# Fitting a minibinder to a helical DUF4398 surface

The chemical problem at this site was to cover a long, oily stretch of helices interrupted by polar and charged side chains. Burying leucines and isoleucines releases ordered water, whereas burying a polar group carries a cost unless it finds a new partner. The target was a DUF4398 domain-containing protein from Gammaproteobacteria, and the binder was a 75-residue miniprotein. All structures and binding outcomes here were predicted by computation, and none was measured.

Target sequence: MSRKSPGSLIAMICLLSACGQAAAPPGPEMARLQQSVLQKQEELLQIHLDLDSAALEIAEAEQMAQSGNCSGAEFHAAESYRMLRKADDSILELGTELQALFNLDSGRSGRK

Starting binder: MEEKNKEQESLIKKIQEAFRRYLETRSERLSFDDDDDDPGPSPHSLLKLAIATLRRQRIFVEAILEFLQFLVQSL

This is the structural model for those sequences.
Amino acid sequence: MSRKSPGSLIAMICLLSACGQAAAPPGPEMARLQQSVLQKQEELLQIHLDLDSAALEIAEAEQMAQSGNCSGAEFHAAESYRMLRKADDSILELGTELQALFNLDSGRSGRK
Amino acid sequence: MEEKNKEQESLIKKIQEAFRRYLETRSERLSFDDDDDDPGPSPHSLLKLAIATLRRQRIFVEAILEFLQFLVQSL
């Protein structure tokens, strides 16, 4: 009993601290969550840059097609598609990670 | 506090819906048929696909960006 009593008191204090964490400075878990969110923002920025690069390739392909340079237009269209396929893979992974990060508490689709 | 949790849940639902739509539009692209010609990627078909893909990806990416910025400000 005595071993469980000290552990129970400490566990209760930790639970109360977690419940009231909105009023206190962020603890280690909140800081890790914030850092994870910032890392996701950086990953998203890289995806956005890939999309911007693909847009430039699309514009280049359109310009070359208008100038009659069909092989150049084909090259840049293929490059844009490759970049968008790469972005698609990154977007799927990011979306799945976000869904896992927040859907873990989404008992909405669960039963409780 | 309860209002913050409700707002967070609403944003999570929006992201889940946006992700689901993104996955569905990927499936619809596989069934498009501009020029039913063979699947050989002509420059016109590739370019049309790239433009549509870029637009859908940008919409979803911007939605995630707004959500993550909200989380950073709220956390």

The binder laid its second helix along the site, while its first helix lay against the target from Asp88 to Thr96. Each candidate was made from, and compared with, the best design up to that point, called the parent sequence.

## Along the second helix

The first candidate put leucine in place of Arg58 and phenylalanine in place of Leu65 in the binder's second helix, a pair predicted to be neutral with respect to affinity. Position 58 exchanged a salt bridge to the target's Asp52 for nonpolar contact with its Leu51, while the new ring rested on the target's Leu44, as leucine had. Losses and gains may have cancelled, and the parent sequence stayed.

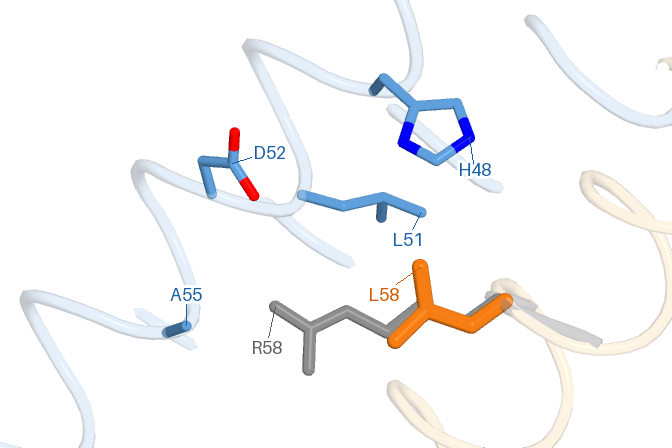
Leucine in place of Arg58 near the target's His48, Leu51, Asp52 and Ala55, with the old side chain gray, the new one orange and target residues blue. In every panel, a dashed line is a polar contact in that particular model; the description keeps to bonds found in a majority of the models.

Applied to the parent sequence, phenylalanine in place of Leu47 disfavored binding in the prediction. Early in the second helix, leucine had nestled among the target's Ile58, Ala61, Glu62 and Ala77. Phenylalanine lost both alanines, suggesting that a rigid, flat ring fitted this hollow less well than a branched chain. It was dropped.

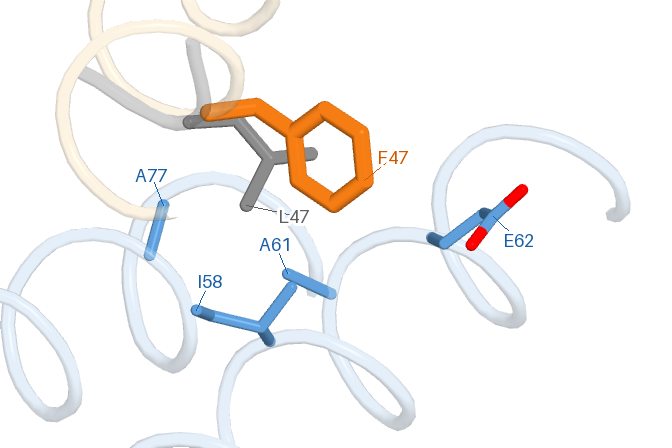
Phenylalanine in place of Leu47, with the target's Ile58, Ala61, Glu62 and Ala77.

With the parent sequence as the baseline, histidine in place of Phe60 lowered predicted affinity. Midway along the helix, phenylalanine had leaned on the target's Ile91. Histidine's polar nitrogens would plausibly be poor company for that hydrocarbon, but this rejected candidate could not be positioned reliably, so its contacts were unknown.

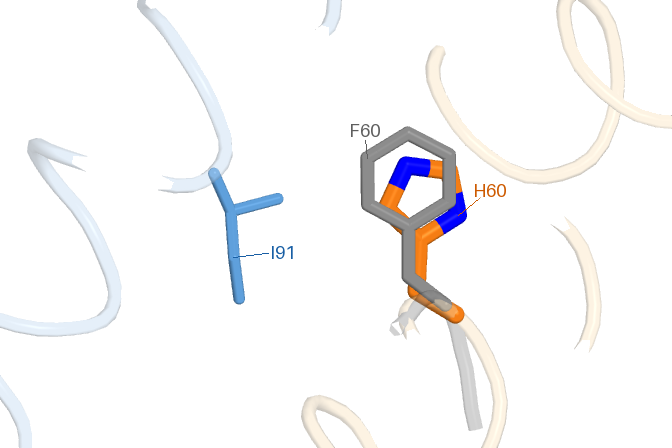
Histidine in place of Phe60, with the target's Ile91.

The short version for glycine in place of Ala50 was likely worse binding. The binder's alanine had set its methyl group against the target's Ile58, whereas glycine only grazed Ile58 and Leu84. Glycine also makes a helix less stable, so both packing and folding may have suffered. Alanine was retained.

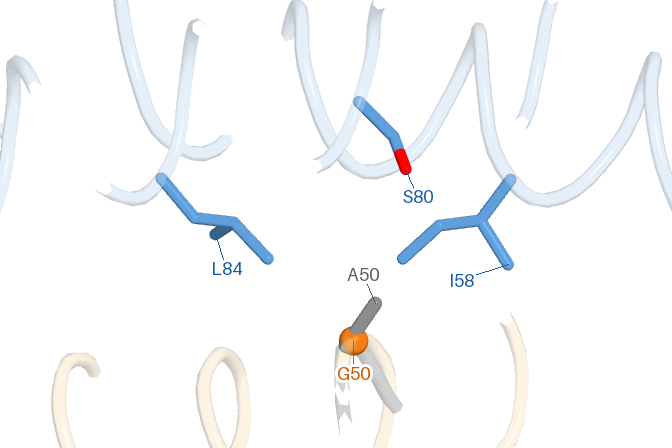
Glycine in place of Ala50, with the target's Ile58, Ser80 and Leu84.

Glutamate in place of Gln69 could be thought of as a neutral replacement for predicted binding. Late in the second helix, either side chain merely brushed the target's Gln41. The added charge apparently had little to act on, and it was not kept.

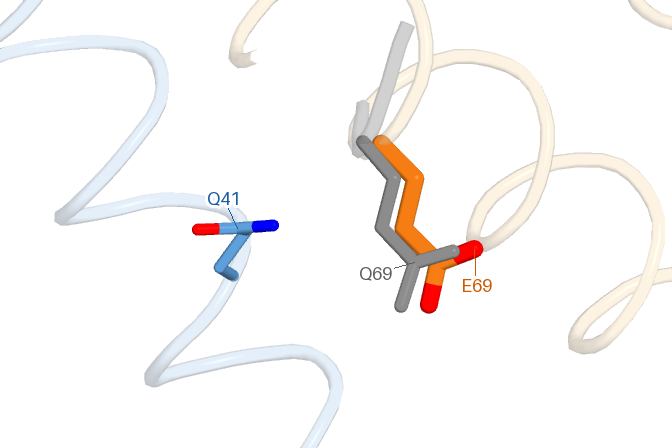
Glutamate in place of Gln69, with the target's Gln41.

## The first helix and the ends of the second

Aspartate in place of Glu9, together with tyrosine in place of Leu49, left predicted affinity about the same. Neither acid at position 9, in the first helix, held on to the target. In the second helix, tyrosine took over leucine's contact with the target's Tyr81, with no evident benefit from pairing aromatic rings. Neither replacement was carried forward.

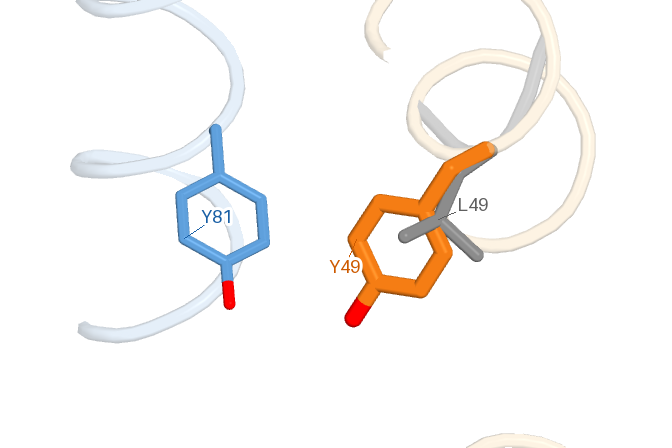
Tyrosine in place of Leu49, with the target's Tyr81.

Applied to the first helix, valine in place of Gln8 and glutamine in place of Phe19 were together computed to be binding-neutral. Gln8 had lacked a steady partner, and valine only skimmed the target's Ile13. Phe19 had covered the target's Leu92, Gly95 and Thr96, a patch that glutamine abandoned. New contacts elsewhere, including the binder's Ile12 with the target's Leu104, may have compensated. The parent sequence stood.

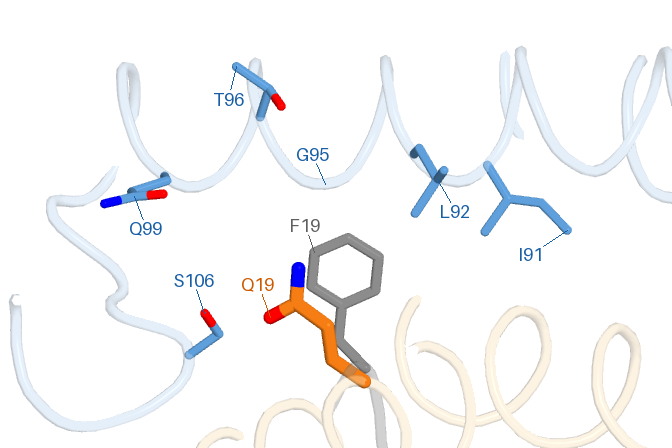
Glutamine in place of Phe19, with target residues including Leu92, Gly95, Thr96 and Gln99.

Against the same baseline, leucine in place of Val72 kept predicted affinity roughly level. Near the end of the second helix, valine had scarcely reached the target's Val37, Leu38 and Gln41. Leucine settled against Val37 and Leu38, but the binder's Leu71 lost Val37, so packing may simply have been redistributed. It was not adopted.

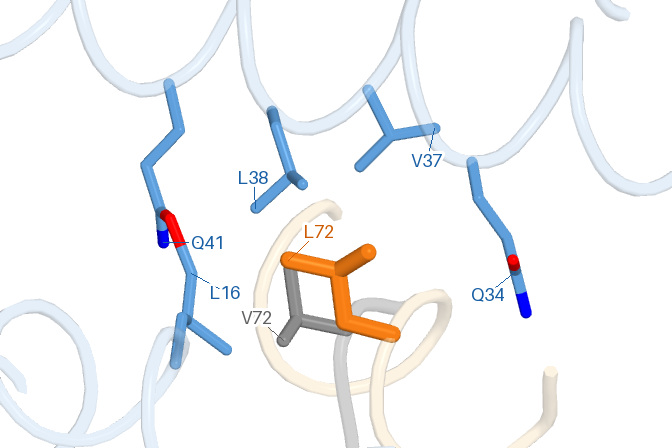
Leucine in place of Val72, with target residues including Val37, Leu38 and Gln41.

In brief, phenylalanine in place of Leu46 likely meant worse binding. At the start of the second helix, leucine had lain against the target's Ala78 and Tyr81. The ring kept Tyr81 but shifted from Ala78 to Ala77, and the binder's Leu49 lost Tyr81. Extra bulk seemed to disturb the local fit, so leucine stayed.

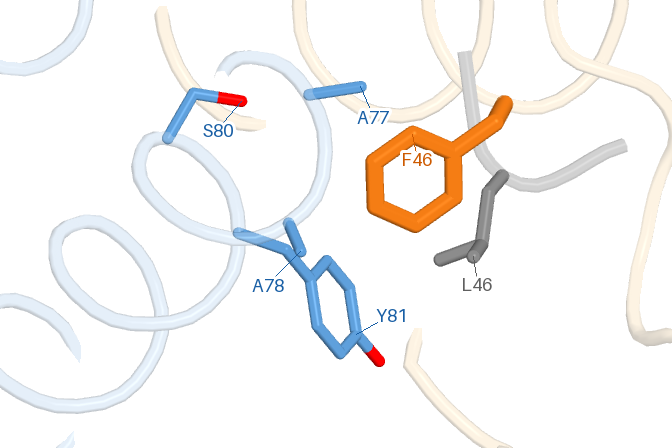
Phenylalanine in place of Leu46, with the target's Ala77, Ala78, Ser80 and Tyr81.

## From the target's Gln41 to its Tyr81

Alanine in place of Ile64, combined with glutamate in place of Val72, amounted to a predicted upgrade to binding. In the latter part of the second helix, isoleucine had touched the target's Leu44, Leu94 and Leu98, and alanine kept only Leu44. Glutamate formed a hydrogen bond to the target's Gln41, whose amide can donate to a carboxylate. That bond may have supplied what neither valine nor leucine could, or the smaller alanine may have eased the fit. Neither replacement was tested alone, and both entered the new parent sequence.

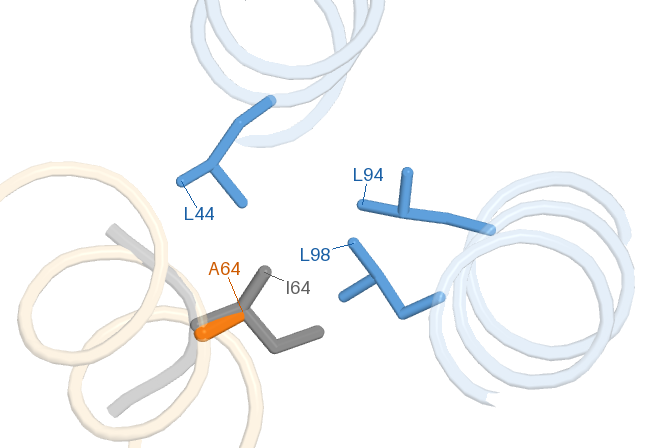
Alanine in place of Ile64, with the target's Leu44, Leu94 and Leu98.

Phenylalanine in place of Leu49 was predicted to be neutral with respect to affinity. In the new parent sequence, this leucine had no lasting hold on the target, and phenylalanine restored contact with the target's Tyr81. As with tyrosine earlier, a ring here seemed to add little, and it was left out.

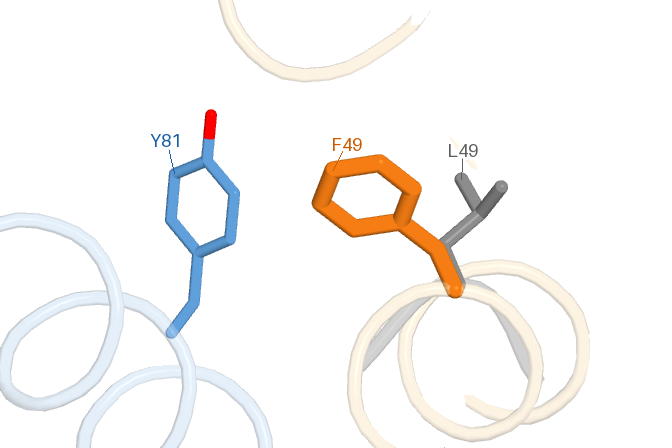
Phenylalanine in place of Leu49, with the target's Tyr81.

Applied to the parent sequence, leucine in place of Ala50 was binding-neutral in the model. It kept the target's Ile58 and extended to Ala77, Tyr81 and Leu84. However, the binder's Leu47 lost Ile58 and Ala77, suggesting that the two leucines competed for the same surface. Alanine remained.

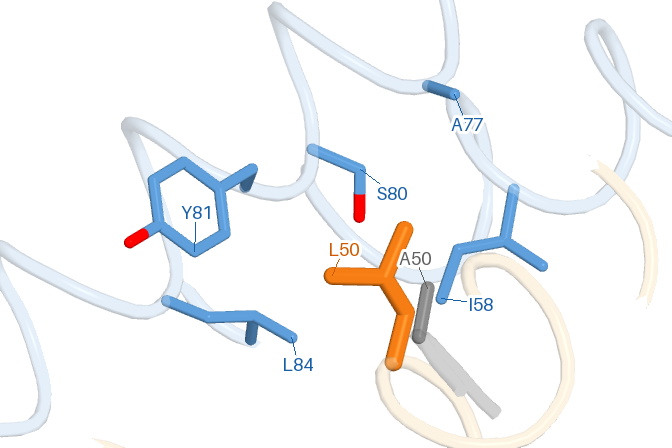
Leucine in place of Ala50, with the target's Ile58, Ala77, Ser80, Tyr81 and Leu84.

Relative to the parent sequence, phenylalanine in place of Leu30 and alanine in place of Leu75 kept predicted affinity near baseline. In the first helix, Leu30 had hardly met the target's Tyr81, whereas the ring spread over Tyr81, Leu84, Arg85 and Asp88. At the binder's tail, alanine gave up leucine's contacts with the target's Met30, Leu33 and Gln34. The gain may have offset the loss, and neither was kept.

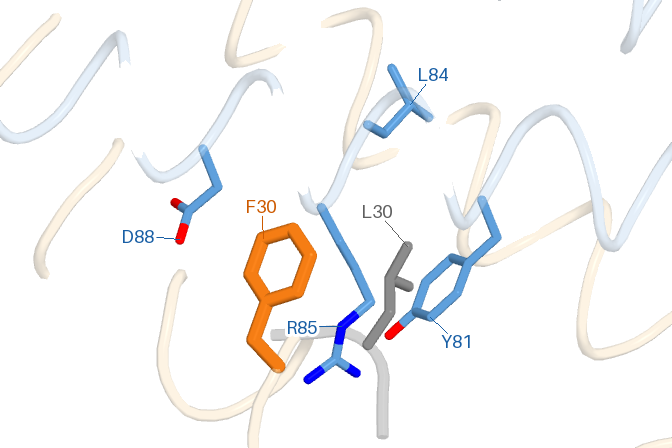
Phenylalanine in place of Leu30, with the old binder laid onto the new pose beside the target's Tyr81, Leu84, Arg85 and Asp88.

## The middle of the interface

The short version for glutamate in place of Tyr22 and proline in place of Val61 was likely far worse binding. In the first helix, tyrosine had hydrogen-bonded to the target's Asp88 and rested on its Ile91. In the second, valine had met the target's Leu44, Ile47 and Leu51. Glutamate could repel Asp88, and proline, lacking a backbone amide hydrogen, could disrupt the helix. No dependable structure emerged to distinguish these explanations, and both replacements were discarded.

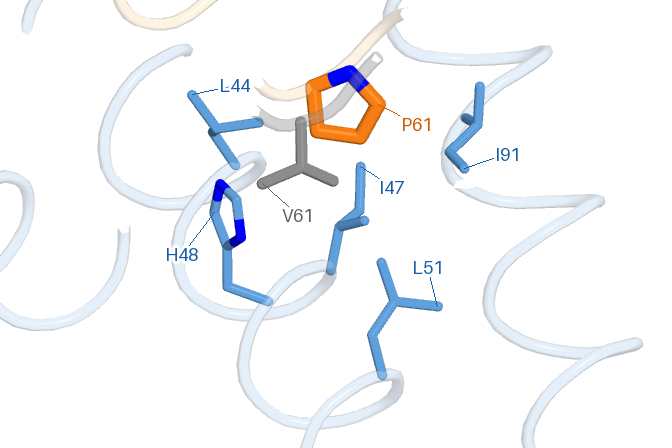
Proline in place of Val61, with the target's Leu44, Ile47, His48, Leu51 and Ile91.

Methionine in place of Ala50, with lysine in place of Arg58, represented a predicted downgrade to binding. Methionine reached beyond the target's Ile58 to Ala77, Ser80, Tyr81 and Leu84. Lysine kept the positive charge but lost the salt bridge to the target's Asp52, and only grazed its Leu51. Leucine had also lost that bridge in a neutral candidate, though it packed against Leu51 instead. An uncompensated loss or crowding by methionine could explain the result, and the pair was rejected.

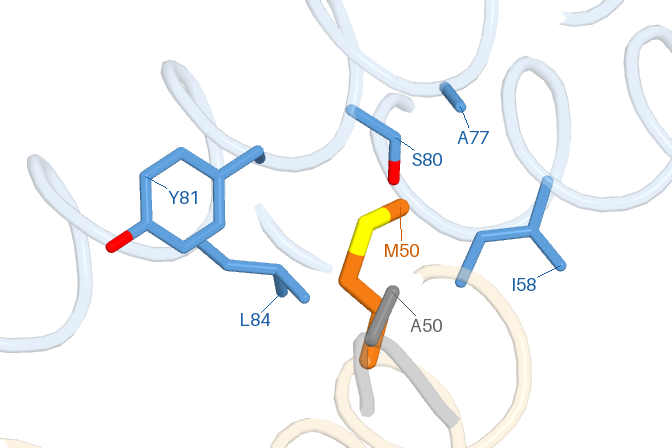
Methionine in place of Ala50, with the target's Ile58, Ala77, Ser80, Tyr81 and Leu84.

Leucine in place of Gln57 was expected to have little effect on affinity. In the middle of the second helix, glutamine had touched the target's Leu51 and Ile91 and hydrogen-bonded to the backbone of its Leu84. Leucine lost the bond but kept the packing and added the target's Asp88, apparently an even trade. Glutamine stayed.

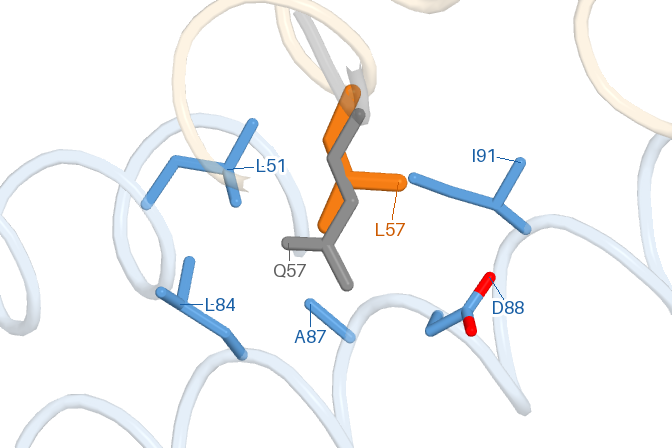
Leucine in place of Gln57, with the target's Leu51, Leu84, Ala87, Asp88 and Ile91.

Applied to the parent sequence, glutamate in place of Leu65 favored binding in the prediction. This second-helix side chain still lay against the target's Leu44, but now also hydrogen-bonded to its His48. Glutamate's methylene groups can cover nonpolar surface while its carboxylate accepts a bond, something neither leucine nor phenylalanine could do. This probably explained the gain, which came despite the binder's Arg26 losing its salt bridge to the target's Asp88. The replacement was carried forward.

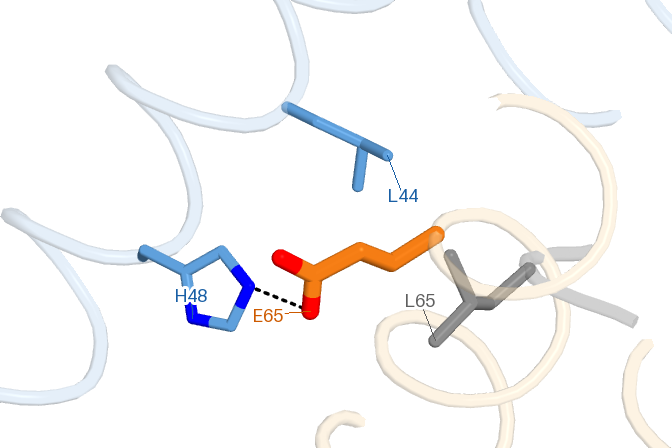
Glutamate in place of Leu65, with the target's Leu44 and His48.

## The whole interface

That candidate was the best overall, with alanine in place of Ile64 and glutamate in place of both Leu65 and Val72. Its interface was modelled with confidence, and it was predicted to bind far better than the starting design.

Final binder: MEEKNKEQESLIKKIQEAFRRYLETRSERLSFDDDDDDPGPSPHSLLKLAIATLRRQRIFVEAAEEFLQFLEQSL

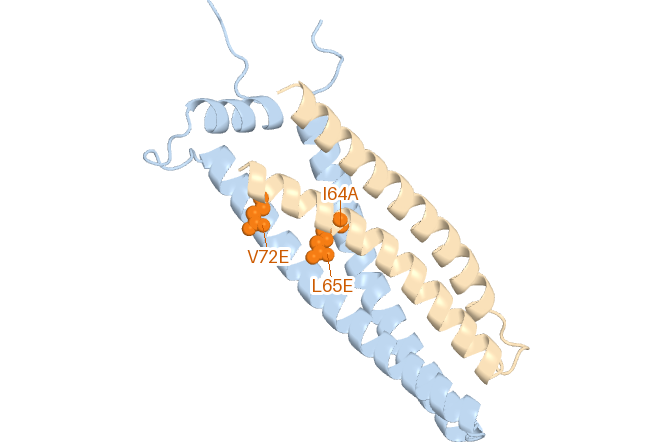
The final complex, with the target pale blue, the binder pale orange and side chains that differed from the start as orange spheres.

The predictions favored a nonpolar second-helix face with closely fitted side chains. Binder positions 46 and 47 suited leucine, against the target's Tyr81 and Ile58 respectively, and position 60 suited phenylalanine against its Ile91. Alanine sufficed at position 50. The binder's Leu54, Leu68 and Leu71 extended this face but were never varied, while its Tyr22 and Val61 were changed only together and appeared worth preserving.

Beside that face, the predictions favored polar groups with partners. The clearest case was the binder's Glu65 with the target's His48, followed by its Glu72 with the target's Gln41, supported only in combination with alanine at binder position 64. The binder's Arg58 retained its bridge to the target's Asp52, though that bridge was not shown to be essential.

The predictions argued against phenylalanine at binder positions 46 or 47, glycine at 50 and histidine at 60. They also disfavored methionine at 50 paired with lysine at 58 and, most strongly, glutamate at 22 paired with proline at 61. Extra bulk at 49, 50 or 72 brought no predicted gain, so the modelled target favored a good fit and well-placed hydrogen bonds over larger side chains.